Nanobody designs against a DjlA N-terminal domain-containing protein

The target is the co-chaperone DjlA N-terminal domain-containing protein of Didymodactylos carnosus, or possibly one domain of it: MSNQSENDLCSRISKWIYHELWNCNYSPSRDNCIAYGKALVNIASADGYLGDDELNWVVGYMAAIGAPADTIETIKKYKANSEQFDDIFKNVKATTSAKTGLIYDGFKAASADNVLHDREKDAIYKLGDKFGLERHIVEQIEQIFQEEQKLKEKRIKLLFPDGYPDFTK

The starting nanobody, numbered sequentially along its chain, is: QVQLVESGGGLVQSGDSLRLSCTASGRSISDLIVGWYRQAPGKRRELVADIFDSGRTVYADSVKGRFTISRDNTKDTVYLQMNSLKPEDTAVYYCNALDSLLLFSYWGKGTQVTVSS

This is the structural model for those sequences.
């Protein structure tokens, strides 16, 4: 696939998924994707260890929002906590929407193994403080994430009442 | 560059106590989360205990009531008091210090704890 053909496809994917998730028309830049992915890896490994479940979640999410293949490889090769957060975002403009989005996605990445560890939770709250977000805003984001996890389980049980889906049957 | 040096490991019998120390050099630990992880042969590294910069503590269920983590910021040292040791506690114990604001962490080289029956 040529770089032009891949870029067109990634942009199309990004615009579709951002509309589905956020009701907006958006396609993030390559540098924003790299910075965002590295930030998610650091958040998910705040306990000093990055498990395969957490890395797979971040890589899967970044691919699903349309990050190009070379960006995905950069994130996969990134060693957790080898770049400090300030350095990751030094040359990337972070809007208020990107800051709250990162907090929200941070809870999702940190909970990839279905457990939100205390170090990861602390890191997310301190990141919110660094972003200038009031503590109660981050608390509301955490609460919404938890409610969404409950709704996801309810939806799966409704649609697949005999257990988790097996699409090979 | 920050270095963490663990000490206090060794060979003990079931029911004994050990006290591990983790001393930092090159940086104050006062704003860091410092914790102990352990890795037994063939197992994943697991959290044993954390002590947060606030002083709040967190323990793995398997060690609650037996282990106590504490910090002395004036000596840049964190302690793990391990009481009522069991053979299942046999592992290499690693100190980890995290700056959760900067998302940067440091690992010690580990100290062996072996508990015989």
């Amino acid at each position: 696939m040529s770089n032009q053909s891949e870029n067109d496809l990634c942009s199309r994917i990004s615009k579709w998924i951002y509309h589905e998730l956020w009701n907006c028309n958006y396609s993030p830049s390559r540098d924003n994707c790299i910075a965002y992915g590295k930030a998610l890896v650091n958040i998910a490994s705040a306990d000093g260890y990055l498990g395969d479940d957490e890395l797979n979640w971040v890589v899967g999410y970044m691919a699903a929002i349309g990050a190009p293949a070379d960006t995905i490889e950069t994130i996969k090769k990134y060693k957790a906590n080898s770049e400090q957060f300030d350095d990751i975002f030094k040359n990337v403009k972070a809007t208020t929407s990107a800051k709250t989005g990162l907090i929200y996605d941070g809870f999702k990445a940190a909970s990839a193994d279905n457990v939100l560890h205390d170090r990861e939770k602390d890191a997310i709250y301190k990141l919110g403080d660094k972003f200038g977000l009031e503590r109660h805003i981050v608390e509301q984001i955490e609460q919404i994430f938890q409610e969404e996890q409950k709704l996801k389980e309810k939806r799966i049980k409704l649609l697949f009442p005999d257990g988790y889906p097996d699409f090979t049957k | 560059q920050v270095q963490l040096v663990e000490s206090g490991g060794g060979l003990v019998q079931s029911g004994d106590s050990l006290r591990l120390s983790c001393t930092a050099s090159g940086r104050s630990i006062s704003d860091l989360i410092v914790g102990w992880y352990r890795q037994a042969p063939g197992k994943r590294r697991e959290l044993v205990a954390d002590i947060f910069d606030s002083g709040r503590t967190v323990y793995a269920d398997s060690v609650k009531g037996r282990f106590t983590i504490s910090r002395d910021n004036t000596k840049d040292t964190v302690y793990l008091q391990m009481n009522s040791l069991k053979p299942e506690d046999t592992a290499v114990y690693y100190c980890n210090a995290l700056d959760s604001l900067l998302l940067f962490s440091y690992w010690g080289k580990g100290t062996q704890v072996t508990v015989s029956s």

All structures and outcomes below are predictions from a structural model, and none has been verified by experiment.

The starting nanobody serves as the template for F52Y. F52, in CDR2, rests against the target's D118, R119 and D122. By the model, this design is less likely to bind. Its placement is too uncertain to show new contacts, but tyrosine adds only a hydroxyl, so the site may lack room or a partner for that group.

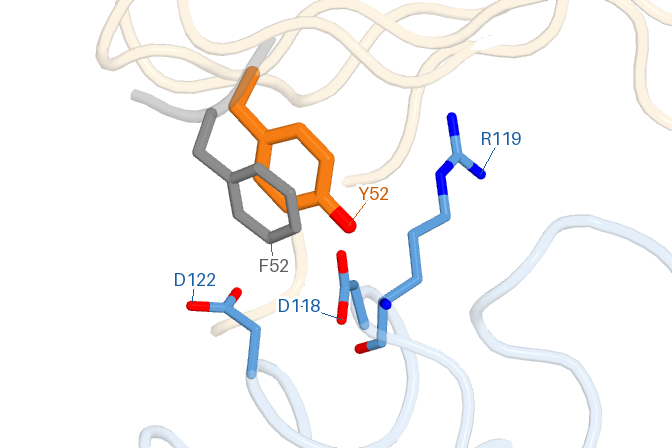
F52Y beside target D118, R119 and D122, with the old side chain gray, the new one orange and target residues blue. Throughout, dashed lines are the polar contacts of just the one model drawn; the description keeps to bonds found in a majority of the models.

The next design combines I33V in CDR1 with L98F in CDR3. I33 touches target R119 and D122, and L98 touches A46 and R119. The model rates the pair more likely to bind, and it becomes the template. V33 keeps only R119, while F98 lies against A46 and A123. Nearby, binder S100 trades its hydrogen bond to target K126 for simple contact. The small target alanines plausibly leave room for a ring to cover them, though either substitution could be responsible for the gain.

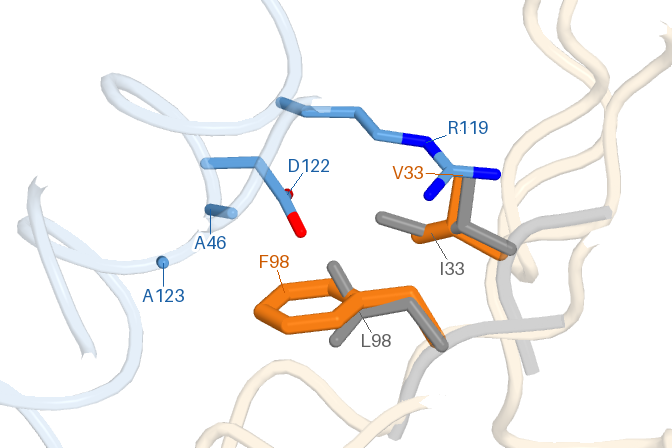
L98F and I33V with target A46, R119, D122 and A123.

S100T and L103F both alter CDR3. S100 hydrogen-bonds to target D122 and touches A123 and K126. L103 sits against target N42, I43 and F85, and hydrogen-bonds to N81 through the backbone. Binding is less likely, by the model, which cannot place the design reliably. Both replacements add bulk, so crowding at either site is possible.

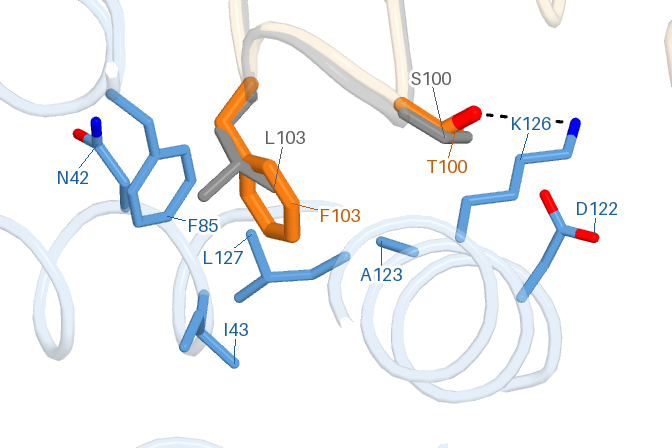
L103F and S100T with target N42, I43, F85, D122, A123, K126 and L127.

Another design pairs L103F with N96W. Besides the leucine on target N42, I43 and F85, this replaces a CDR3 asparagine that hydrogen-bonds to target R119. The model finds it much less likely to bind and gives no dependable arrangement. Tryptophan is far larger than asparagine and cannot accept hydrogen bonds as its amide does, which probably suits R119 poorly, although L103F may share the cost.

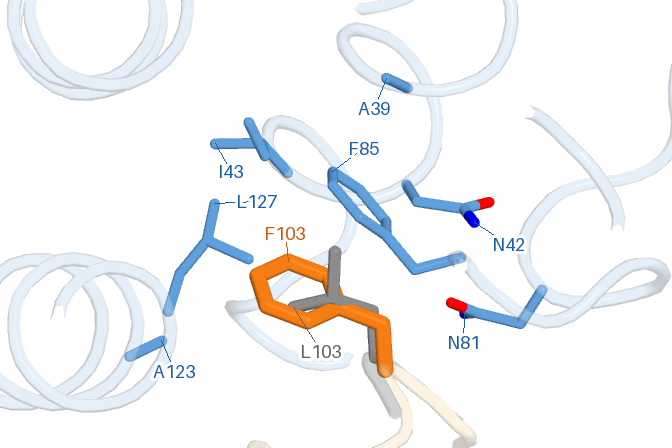
L103F with target A39, N42, I43, N81, F85, A123 and L127.

G35R changes a CDR1 glycine that only grazes target R119. Predicted binding becomes much less likely. The geometry is uncertain, but the substitution probably forces a long, positive side chain into a small space beside the target's own arginine.

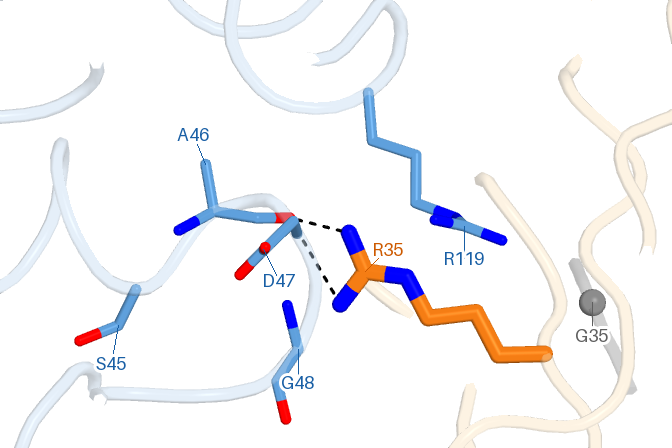
G35R with target S45, A46, D47, G48 and R119.

V33I and G35I enlarge two CDR1 residues, the valine touching target R119 and the glycine just within its reach. This design is much less likely to bind, by the model, and has no well-defined position. Isoleucine at 33 is compatible with the starting complex, so G35I is the stronger suspect. Because it is uncharged, size alone may be enough to cause trouble at 35.

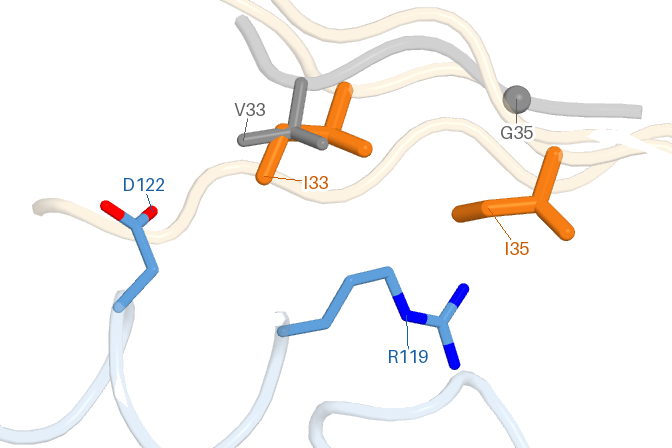
V33I and G35I with target R119 and D122.

F52V and S100G shrink two side chains. F52 covers target D118, R119 and D122, while S100 hydrogen-bonds to D122 and meets A123 and K126. The model judges binding much less likely and leaves the docking unresolved. Losing both a ring and a hydroxyl presumably weakens the hold on this target helix, in unknown shares.

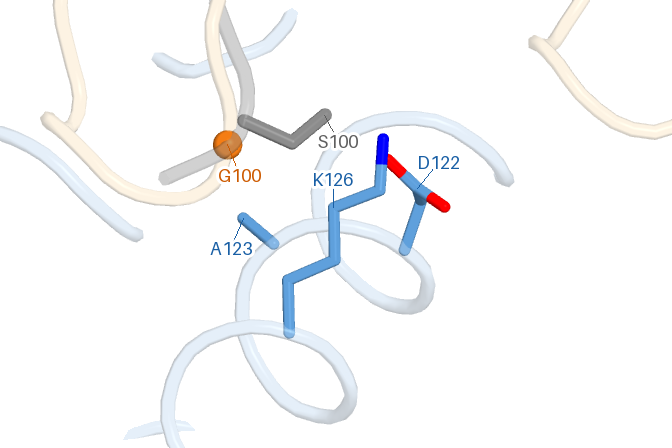
S100G with target D122, A123 and K126.

V33G and L101Y replace the valine on target R119 and a CDR3 leucine on target K126. The design is less likely to bind, by the model, with no trustworthy contacts to inspect. Glycine may leave a gap beside R119, or tyrosine may fit poorly near K126.

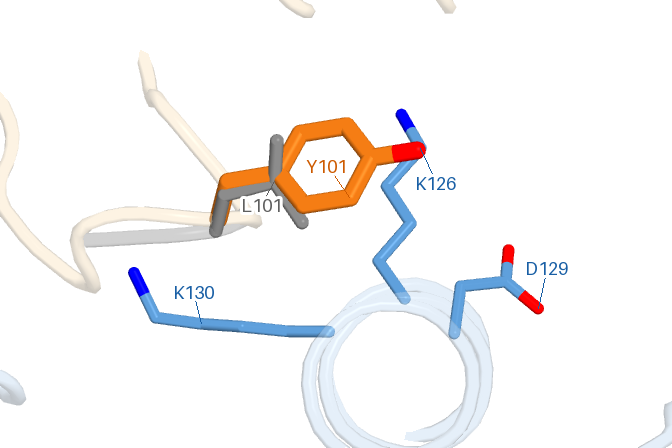
L101Y with target K126, D129 and K130.

F98L and L102F move an aromatic ring along CDR3. F98 touches target A46 and A123, while L102 touches Q84 and shares a backbone hydrogen bond with F85. Here the model makes binding less likely and settles on no clear complex. Reduced coverage of the alanines would fit the earlier gain with F98, but the ring at 102 could also be unwelcome.

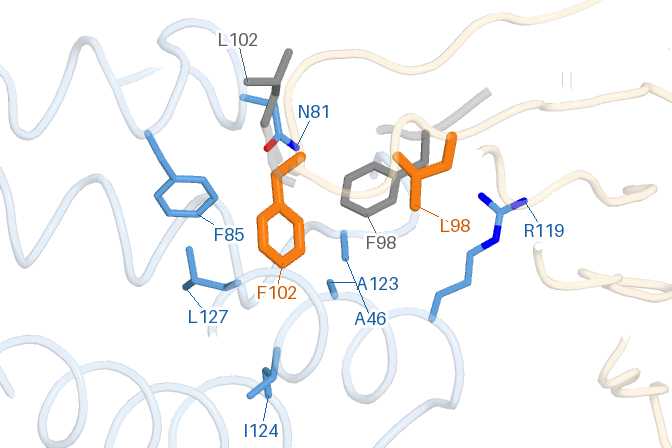
L102F and F98L with target A46, N81, F85, R119, A123, I124 and L127.

L102D puts a negative charge in place of that leucine beside target Q84 and F85. By the model, the design is more likely to bind, and it becomes the template. D102 keeps the Q84 contact and the backbone bond to F85, but lies close to the like charge of target D86, and binder F104 loses contact with target N81. These contacts do not explain the gain. A polar residue may simply suit these polar surroundings.

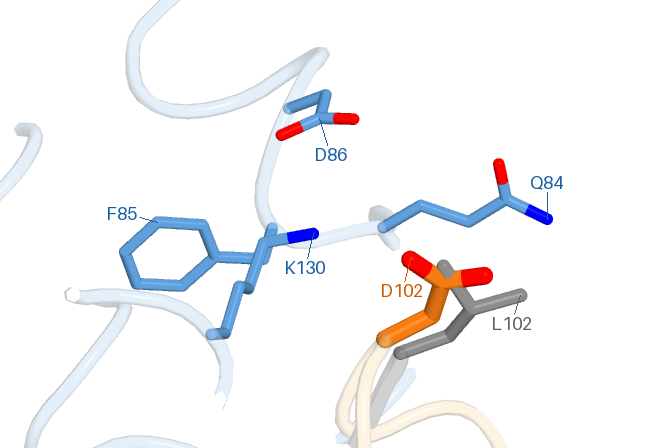
L102D with target Q84, F85, D86 and K130.

G35L and L103P change the glycine at the edge of target R119 and the leucine that touches target N42 and I43 and bonds to N81 through the backbone. The result is much less likely to bind, by the model, and cannot be positioned with confidence. Bulk at 35 is again suspect. Proline also lacks a backbone NH and restricts the chain, which could distort CDR3.

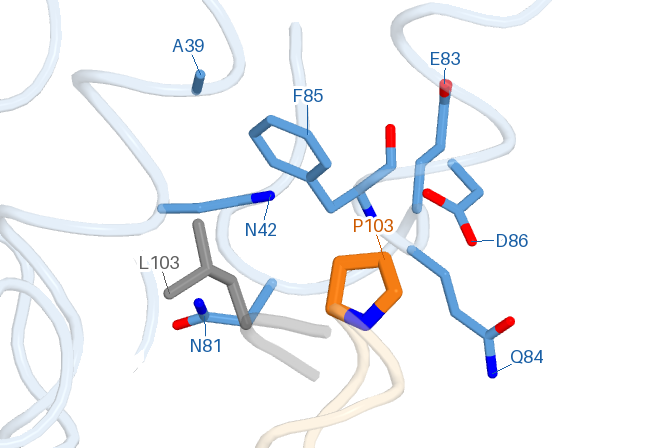
L103P, laid onto the earlier design's pose, with target A39, N42, N81, E83, Q84, F85 and D86.

S100D and F104T replace the serine bonded to target D122 and a CDR3 ring lying along target S82, E83 and Q84. The model considers this design much less likely to bind, and its orientation is uncertain. Aspartate would probably repel D122 where serine can donate a hydrogen bond, and threonine would cover less of the target loop.

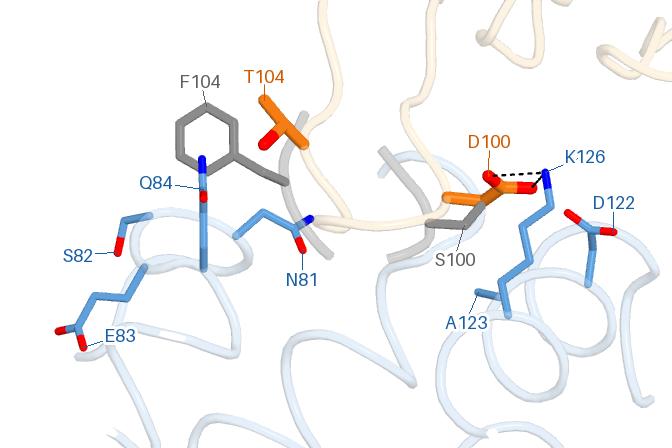
S100D and F104T with target N81, S82, E83, Q84, D122, A123 and K126.

V34E alters a CDR1 valine in marginal contact with target R119. Binding becomes less likely, by the model. E34 is just as peripheral and forms no salt bridge, so the contacts offer no explanation. This position usually points into a nanobody's core, where a charge could be costly.

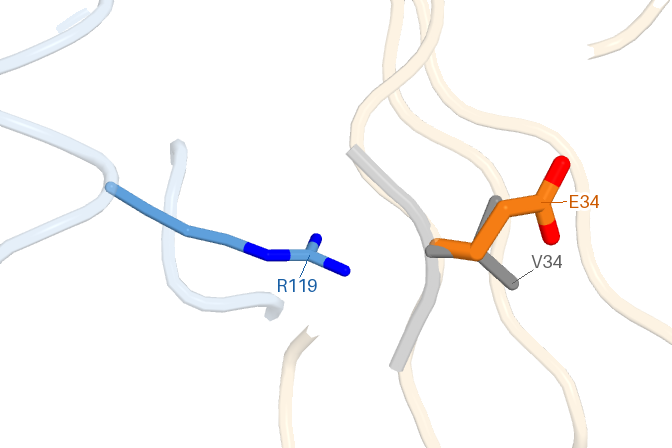
V34E with target R119.

F52L and L103F exchange residue types between the ring on target D118, R119 and D122 and the leucine on target N42 and I43. The model rates the design less likely to bind. F103 additionally reaches target A123 and L127, but L52 retains only D122. Binder D50 loses close contact with target R119, and binder S100 shifts its hydrogen bond from target D122 to K126. The losses around D118 to D122 appear to outweigh the added hydrophobic contact, though neither substitution is isolated.

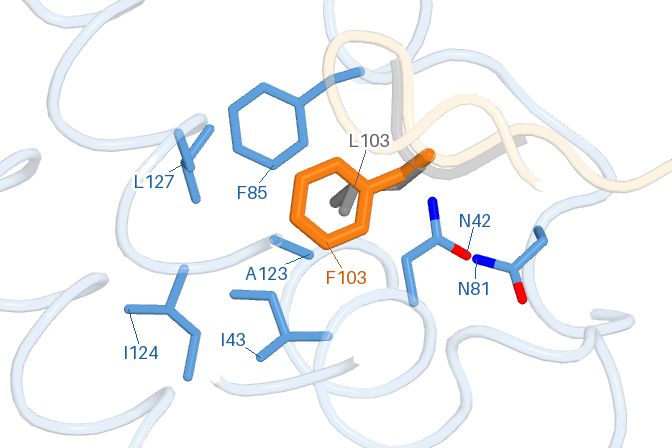
L103F with target N42, I43, N81, F85, A123, I124 and L127.

D102V and S105Y change the aspartate beside target Q84, F85 and D86 and a CDR3 serine that brushes target N81. By the model, this design is about as likely to bind as the template, which is retained. V102 keeps the Q84 and F85 contacts without the charge conflict. Y105 meets target G48 and N81 and gains a backbone hydrogen bond to N81, while binder L103 loses its own. Gains and losses may cancel.

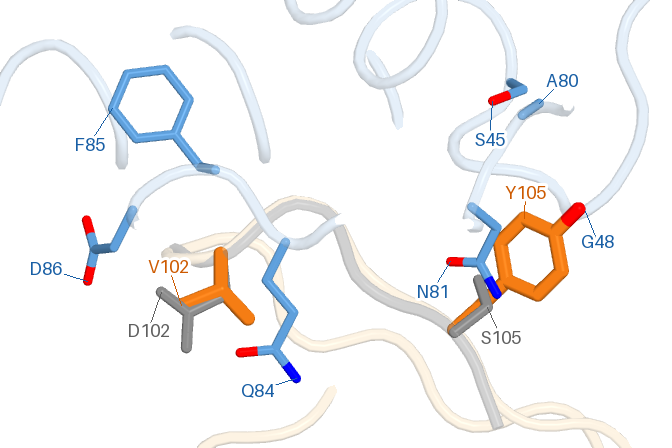
D102V and S105Y with target S45, G48, A80, N81, Q84, F85 and D86.

V33I and F98Y enlarge the valine on target R119 and the ring on target A46 and A123. The model predicts that the pair is much less likely to bind. I33 regains target D122, while Y98 touches A46 and R119 but not A123. Further along CDR3, D102 loses target Q84 and L103 its bond to N81. The hydroxyl may displace the loop from a nonpolar spot, or the two larger residues may crowd each other.

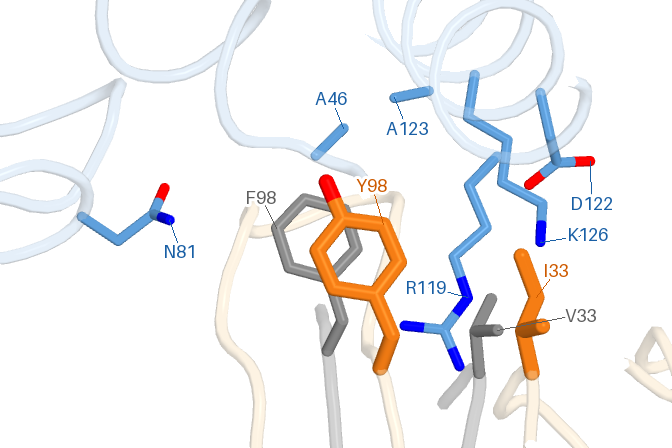
F98Y and V33I with target A46, N81, R119, D122, A123 and K126.

L101F and D102Q replace the leucine on target K126 and the aspartate that touches Q84, bonds to the F85 backbone and sits near D86. This design is much more likely to bind, by the model, and becomes the template. F101 stays against K126. Q102 keeps the earlier contacts and adds hydrogen bonds to target D86 and to the backbone of F85 and D86. Replacing repulsion with a neutral hydrogen-bond donor is a plausible cause, though the ring against the lysine's aliphatic stem may also contribute.

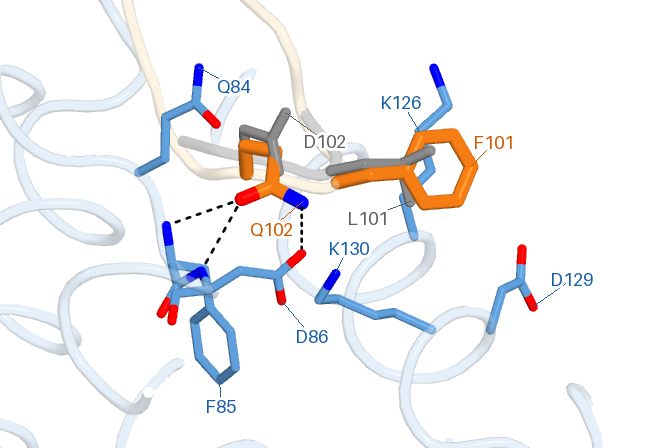
D102Q and L101F with target Q84, F85, D86, K126, D129 and K130.

That template is the best design overall. It carries I33V, L98F, L101F and L102Q, has a confidently modelled interface, and is predicted to be much more likely to bind than the starting nanobody. Its sequence is: QVQLVESGGGLVQSGDSLRLSCTASGRSISDLVVGWYRQAPGKRRELVADIFDSGRTVYADSVKGRFTISRDNTKDTVYLQMNSLKPEDTAVYYCNAFDSFQLFSYWGKGTQVTVSS

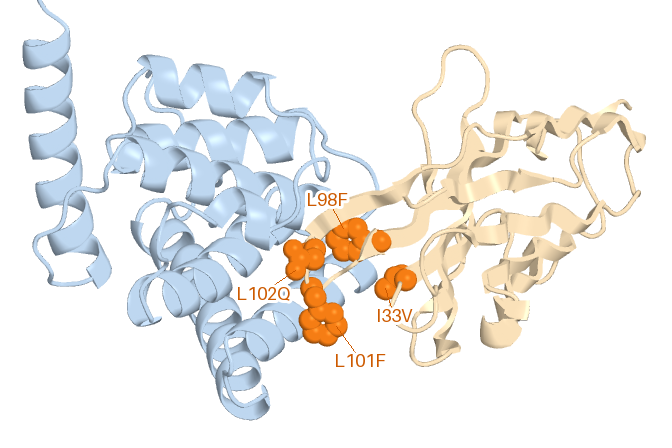
The whole final complex, with the target pale blue, the binder pale orange and side chains that differ from the start as orange spheres.

The predictions favor a binder that surrounds target R119, with phenylalanine at 52, valine at 33, hydrogen bonds from N96 and Y37, and a salt bridge from D50. Binder R56 and D53 pair with target D118 and K126, although Y37, D50, D53 and R56 are never varied. In CDR3, the model favors phenylalanine at 98 over target A46 and A123, serine at 100 beside D122, phenylalanine at 101 on K126, and glutamine at 102 beside F85 and D86. Leucine at 103 covers target N42 and I43, and phenylalanine at 104 lies along S82 to Q84. Most of these preferences rest on paired substitutions.

The predictions argue against replacing G35 with a bulky residue, putting a charge at 34, or swapping F52 for tyrosine or a smaller side chain. With less certainty about the individual causes, they also disfavor tryptophan at 96, tyrosine at 98, and replacing S100 or L103.